# Fitting a minibinder to a cyanobacterial helix-turn-helix protein

The surface this minibinder covers is mostly helical, with hydrophobic side chains set among lysines and acidic residues, and a short loop alongside. It belongs to the target, an HTH cro/C1-type domain-containing protein from Cyanobacteriota.

Target sequence: MTTGLKAPSNYYLELITTFPPRPITNEAELVATQERIDSILDKKNITQDDKDYLKVLGTLVYDYEQQHEPMPVLKGIEMIEALLEESNLQPKDLISILGTDTKVEEILSGKRAPSQDEVEKLANFFNVSPRLICQKNMIDASL

Starting binder, 65 residues: MSRRRLLRRLKAIILVIRLVELSNRTGFPLEDIYRLSKKYGISTVADFEELAAAYEEMKKKEAQQ

The predicted pose of the binder on its target:
């Protein structure tokens, strides 16, 4: 009996009993948890109880993904190189986007950071957020 | 699982945690923040400040009508 704790709302108890948060141990449980998250995010009105529950589920998914298929921390140049590899492209294919082979070489060698215009062009080309092209860490939770 | 599929899943999960944190910190309704994040294609934690600014601008326009 938990004397002294604030009782949860009836709605929060419904969230928990309908789909109990549990440590995720396999891909089927991961998929089911992600589907639960998506269904709540599509609600017309998302309550504080929903938000608390979403954060619990999101944390469980994050811990599973980090343990089983950790995403390498990619930044700036490393992200550009990974995107080229996924697209089966060579650095020379960026010339049409950045203007000259000198600009491509300067950016990929790390001689300078891309300008804001260059970041936007790369992000649009690869269909990713401009912040992935900047030197900031995508998975950094310090924000 | 392919690298591209993993990247998409990690982006989505990290984003939902950050969207909830933005909603709690600012008081902005999560459903509005989520809709805006989809509209503007925000997929990283670093876009968080831009999303908050977009929401404030939207609310200012609504108040002027």
């Amino acid at each position: 009996m938990t004397t002294g704790l604030k009782a949860p709302s009836n709605y929060y108890l419904e969230l928990i009993t309908t789909f109990p948060p549990r440590p995720i141990t396999n891909e089927a449980e991961l998929v089911a948890t992600q589907e639960r998250i998506d269904s709540i995010l599509d609600k017309k009105n998302i309550t504080q109880d929903d938000k608390d529950y979403l954060k619990v589920l999101g944390t469980l998914v994050y811990d599973y993904e980090q343990q089983h298929e950790p995403m390498p921390v990619l930044k700036g140049i490393e992200m550009i190189e990974a995107l080229l590899e996924e697209s089966n492209l060579q650095p020379k294919d960026l010339i049409s986007i950045l203007g000259t082979d000198t600009k491509v070489e300067e950016i990929l060698s790390g001689k300078r950071a891309p300008s804001q215009d260059e970041v936007e062009k790369l992000a649009n080309f690869f269909n990713v957020s401009p912040r992935l092209i900047c030197q900031k860490n995508m998975i950094d939770a310090s924000l | 699982m392919s690298r591209r599929r993993l990247l998409r899943r990690l982006k989505a999960i990290i984003l939902v945690i950050r969207l909830v944190e933005l909603s709690n910190r600012t008081g902005f309704p999560l459903e509005d923040i989520y809709r805006l994040s989809k509209k503007y294609g925000i997929s990283t934690v670093a876009d968080f400040e831009e999303l908050a600014a977009a929401y404030e601008e939207m609310k200012k326009k609504e108040a002027q009508q």

All structures and binding effects here are computed, and would need experiments to confirm them. Each mutant is made from the best design so far, and changes always refer to the binder.

## The target's loop and neighboring helices

Problem: What does M1V/I17K/E31L do? Met1 has no steady partner, and Ile17 rests on target Gly58. Glu31 lies along target Lys44, Asn45 and Ile46, hydrogen bonding to the Ile46 backbone.

Solution: Computed binding goes down, and no reliable pose emerges. Leucine cannot make Glu31's side-chain hydrogen bonds, which may contribute.

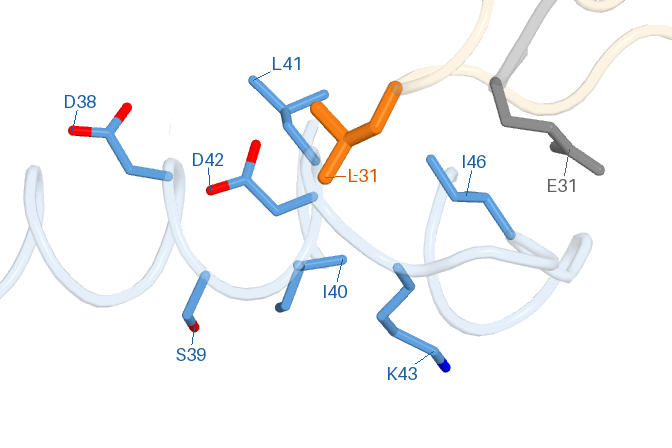
E31L overlaid on the earlier pose, with the old side chain gray, the new one orange, and target residues including Leu41 and Ile46 blue. These views use one predicted model apiece and draw its polar contacts as dashes; the text follows the consensus of the predictions, so the two can differ.

Problem: How does R4A/S23T/E31S fare? Besides Glu31, it replaces Arg4, which grazes target Glu86, and Ser23, which hydrogen bonds to target Lys51.

Solution: It is predicted to weaken binding. Its placement is uncertain, but Ser31 may be too short to follow the target's loop.

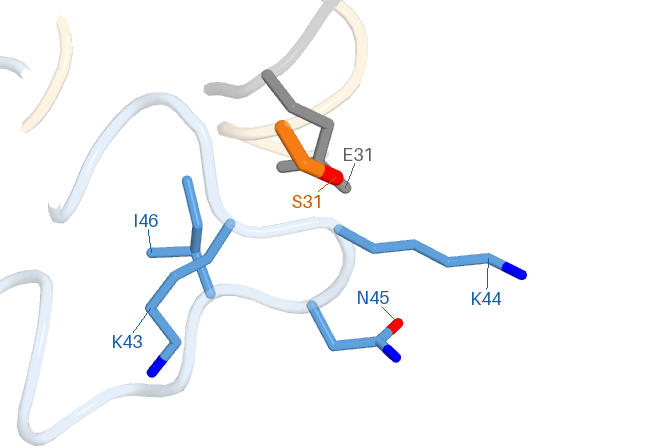
E31S beside target Lys44, Asn45 and Ile46.

Problem: What about I17M/E31Y, at the same contacts with target Gly58 and the loop?

Solution: The calculation disfavors it and leaves the pose unresolved. The loop may prefer glutamate, though Glu31 never changes alone.

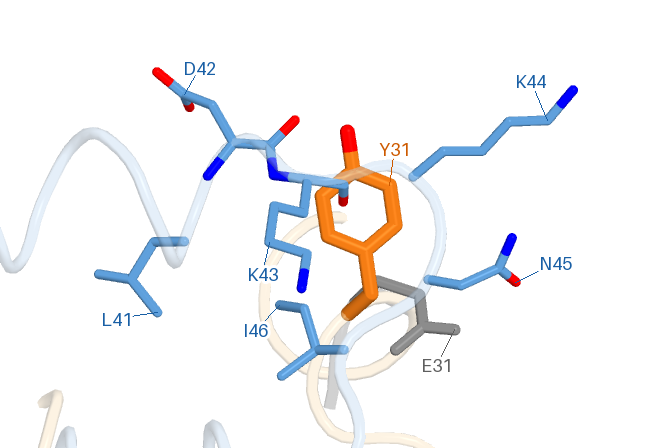
E31Y overlaid near target Lys43 through Ile46.

Problem: What follows from L30T/E31I/Y34N? Near Glu31 on the binder's third helix, Leu30 meets target Ile46 and Lys51, and Tyr34 meets target Leu41.

Solution: These changes are expected to hurt. No dependable contacts emerge, but the smaller, polar Thr30 and Asn34 probably bury less hydrophobic surface.

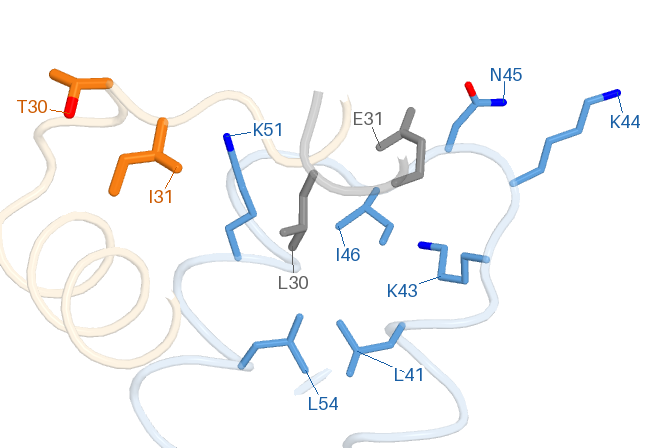
L30T/E31I overlaid near target Leu41, Ile46 and Lys51.

## The central helix and the rim

Problem: How does R9H/E21F/A46Y compare? Arg9 brushes target Gln34, Glu21 on the central second helix forms a salt bridge with target Lys55, and Ala46 makes a backbone hydrogen bond to target Arg131.

Solution: It is predicted to impair binding, with no clear pose. Losing the salt bridge is one plausible cost.

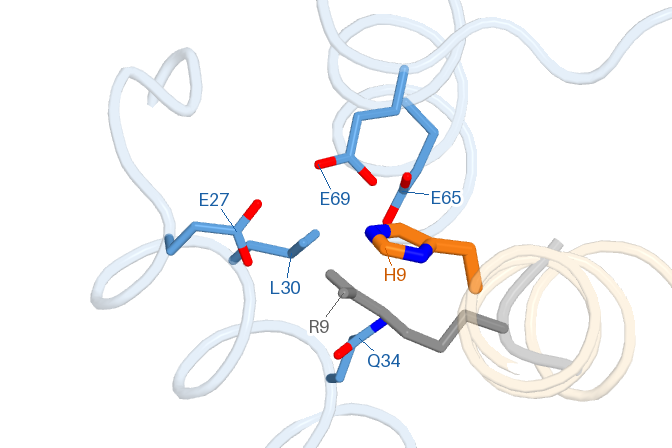
R9H overlaid near target Leu30 and Gln34.

Problem: What happens with R9Y/L30F, where Arg9 skims target Gln34 and Leu30 touches target Ile46 and Lys51?

Solution: Computed binding drops. The geometry is uncertain, but phenylalanine is also hydrophobic, so shape may matter at binder position 30.

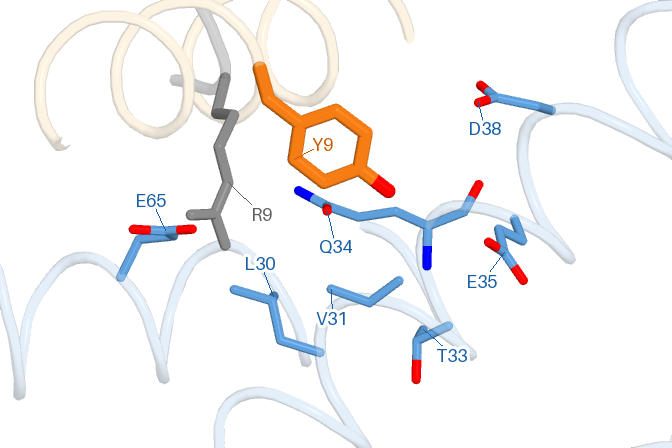
R9Y overlaid near target Gln34 and Asp38.

Problem: What does L7K/V16Y/S23W do? Leu7 lacks a steady contact, Val16 sits against target Ile37 and Leu41, and Ser23 bonds to target Lys51.

Solution: This mutant is disfavored by the calculation. It finds no convincing pose, perhaps because large rings crowd sites that held small side chains.

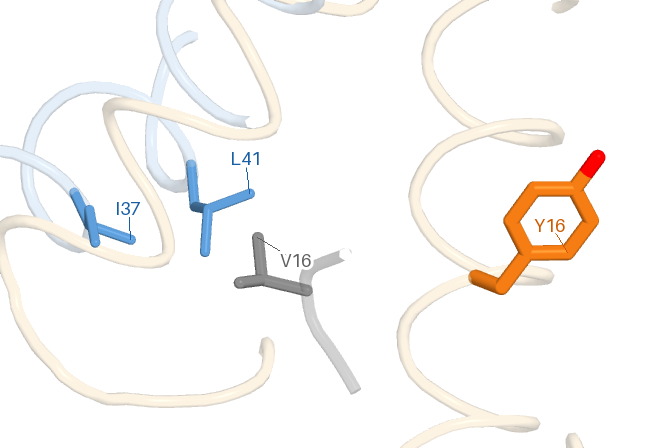
V16Y overlaid near target Ile37 and Leu41.

Problem: How does I17P/T44V fare? Ile17 covers target Gly58, while Thr44, in a binder loop, has no lasting partner.

Solution: Computed binding is about unchanged, and the starting design stays. Proline usually disrupts helices, and without a reliable pose the contacts cannot explain this result.

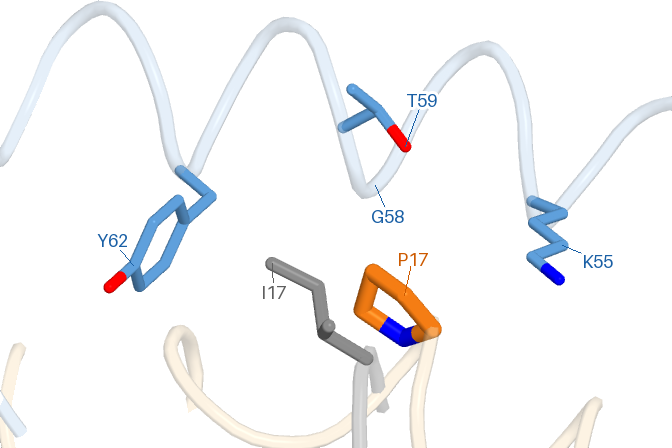
I17P beside target Lys55, Gly58, Thr59 and Tyr62.

Problem: What about L30K/S43Q? Leu30 leans on target Ile46 and Lys51, and Ser43 just reaches target Ser129.

Solution: The pair is expected to hurt. Its placement is unresolved, though the new lysine could repel target Lys51.

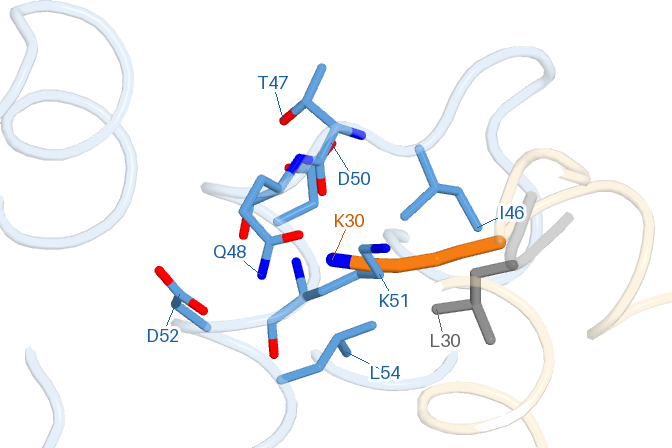
L30K overlaid near target Ile46, Lys51 and Leu54.

Problem: And L30S/A46E, which replaces that same leucine and the alanine bonded to target Arg131?

Solution: Computed binding falls, again without a trustworthy pose. Every Leu30 replacement so far belongs to a disfavored mutant, suggesting that its packing matters, although none is tested alone.

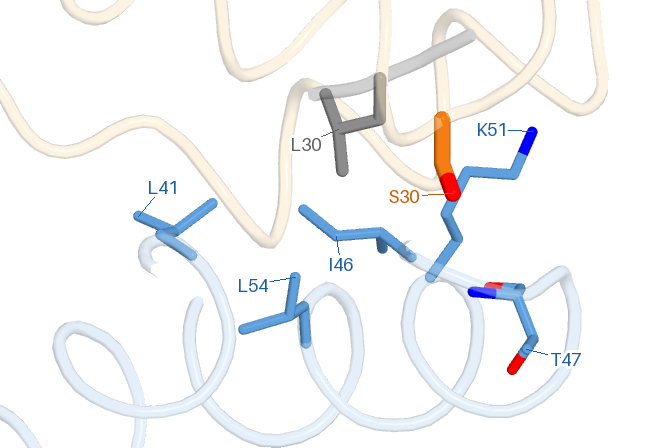
L30S overlaid near target Leu41, Ile46 and Lys51.

Problem: What comes of L6M/N24Q? Leu6 lightly touches target Glu69, and Asn24 hydrogen bonds to target Gln48 and Lys51.

Solution: Although conservative, the changes are predicted to weaken binding. The pose is uncertain, but glutamine's extra length might misalign those bonds.

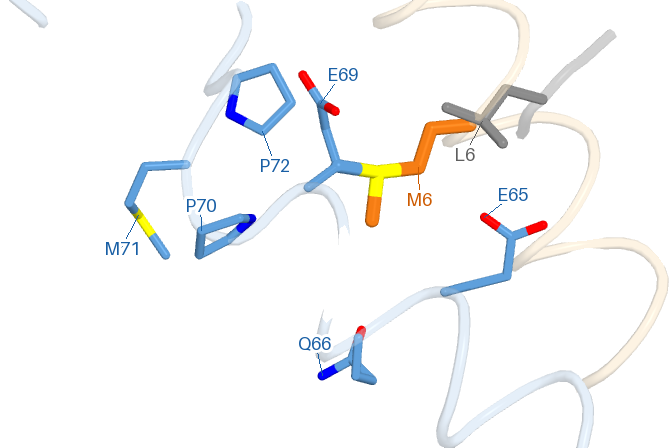
L6M beside target Glu69, Pro70 and Met71.

## Around target Tyr62, Glu65 and Leu41

Problem: What does R9K/I13A/R18L do? Arg9 grazes target Gln34, Ile13 lies against target Val61 and Tyr62, and Arg18 has no steady partner.

Solution: It is predicted to strengthen binding and becomes the best design so far. The binder shifts, and Ala13 touches target Gly58 as well as Val61 and Tyr62. Target Lys55 trades binder Val20 for Ile17, and Val16 leaves target Leu41. Neither Lys9 nor Leu18 holds a contact. A smaller residue 13 may let the helix settle closer, but its effect is not isolated.

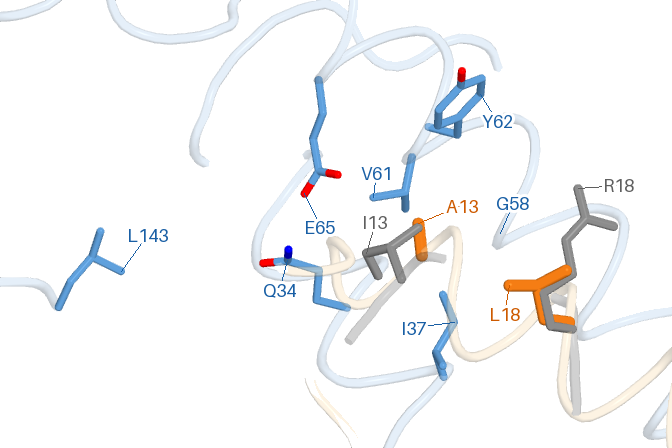
I13A/R18L with target Gly58, Val61 and Tyr62.

Problem: How does V16Y/S23D/L30D compare? Val16 now rests on target Ile37, Ser23 bonds to target Lys51, and Leu30 meets target Ile46 and Lys51.

Solution: Computed binding goes down sharply, with no credible pose. Burying a charge in place of Leu30 is probably costly, and Tyr16 may add crowding.

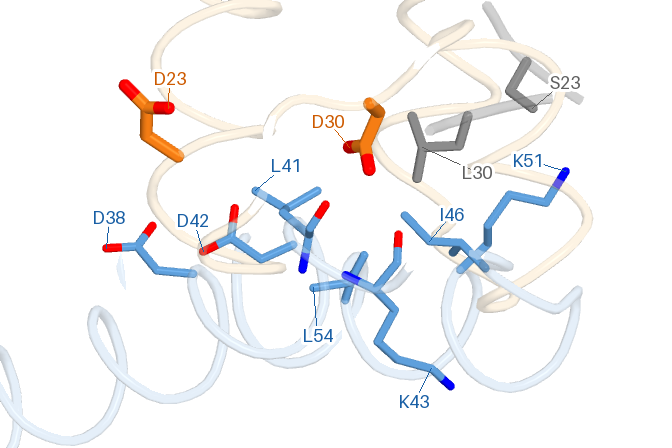
S23D/L30D overlaid near target Leu41, Ile46 and Lys51.

Problem: What about K9R/A13G? Lys9 has no stable contact, while Ala13 touches target Gly58, Val61 and Tyr62.

Solution: The calculation favors it, and both changes carry forward. In a shifted pose, the restored Arg9 meets target Met71, and the Gly13 backbone hydrogen bonds to target Glu65. Val16 gains target Leu41 and Leu54, and target Lys55 returns from binder Ile17 to Val20. Removing the side chain plausibly gives Glu65 access to the binder's backbone, though Arg9 may also contribute.

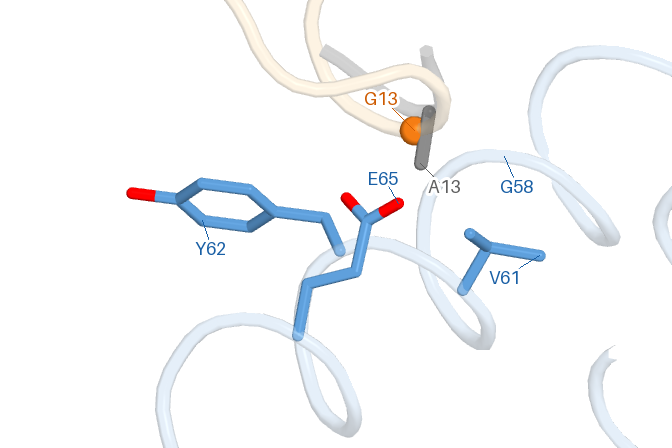
A13G, with the old binder laid onto the new pose, near target Val61, Tyr62 and Glu65.

Problem: What follows from K11S/I14E? Lys11 hydrogen bonds to the backbone of target Glu65 and Glu69 and lies against Glu65, Pro70 and Met71. Ile14 touches target Tyr62.

Solution: The pair is predicted to improve binding and is kept. The pose shifts again: Ser11 touches and hydrogen bonds to target Glu65, Glu14 still meets target Tyr62, and Val16 loses target Leu41. Serine and glutamate often stabilize the start of a helix, which might offset the lost contacts.

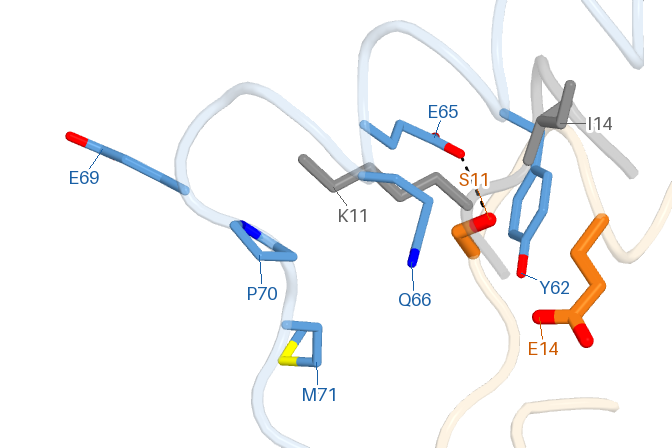
K11S/I14E beside target Tyr62, Glu65 and Glu69.

Problem: How does A12H/Y34L fare? Ala12 bonds through its backbone to target Glu65, and Tyr34 covers target Leu41.

Solution: Predicted binding stays about level, so neither change is kept. His12 retains the backbone bond, touches target Gln34 and Ile37, and hydrogen bonds to target Asp38. Leu34 still meets target Leu41. As the binder shifts, however, its Val16, Leu30 and Glu31 lose target Leu54, Leu41 and Lys44, respectively. Gains and losses may cancel.

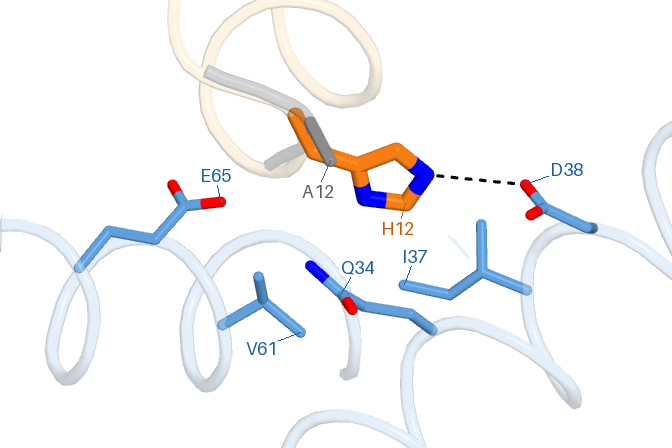
A12H beside target Gln34, Ile37 and Asp38.

## The whole interface

The best design overall carries K11S/I13G/I14E/R18L, and its predicted binding is far better than that of the start.

Final sequence: MSRRRLLRRLSAGELVILLVELSNRTGFPLEDIYRLSKKYGISTVADFEELAAAYEEMKKKEAQQ

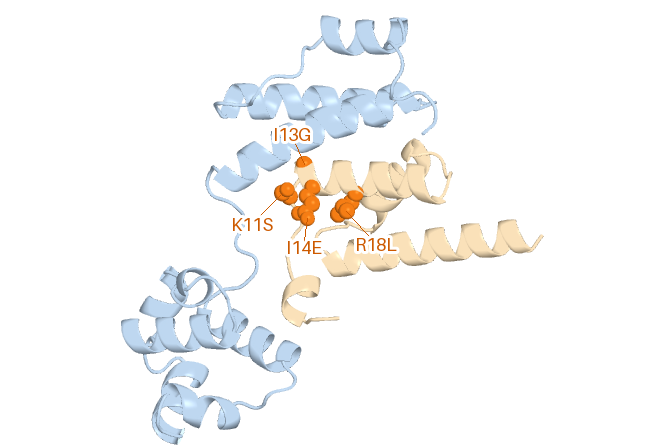
The final complex, with the target pale blue, the binder pale orange, and side chains that differ from the start as orange spheres.

The predictions favor a binder whose central helix starts compactly, with Ser11 and the backbones of Ala12 and Gly13 hydrogen bonding to target Glu65, and Glu14 against target Tyr62. Modest hydrophobic side chains follow at 16, 17 and 20, covering target Ile37, Leu54 and Gly58, though the evidence at 17 is mixed. Then come polar partners: Glu21 for target Lys55, and the short Ser23 and Asn24 for target Lys51.

On the binder's third helix, the calculation prefers Leu30 against target Ile46 and Glu31 along the target's loop, while tyrosine or leucine at 34 can cover target Leu41. Modelled salt bridges also join binder Arg4 and Lys38 to target Glu86 and Asp42.

Because every mutant combines changes, these preferences remain inferences. The predictions argue against bulk at binder positions 13, 16 and 23, against polar, charged or aromatic replacements for Leu30, and against giving up the polar contacts of Glu21, Asn24 and Glu31.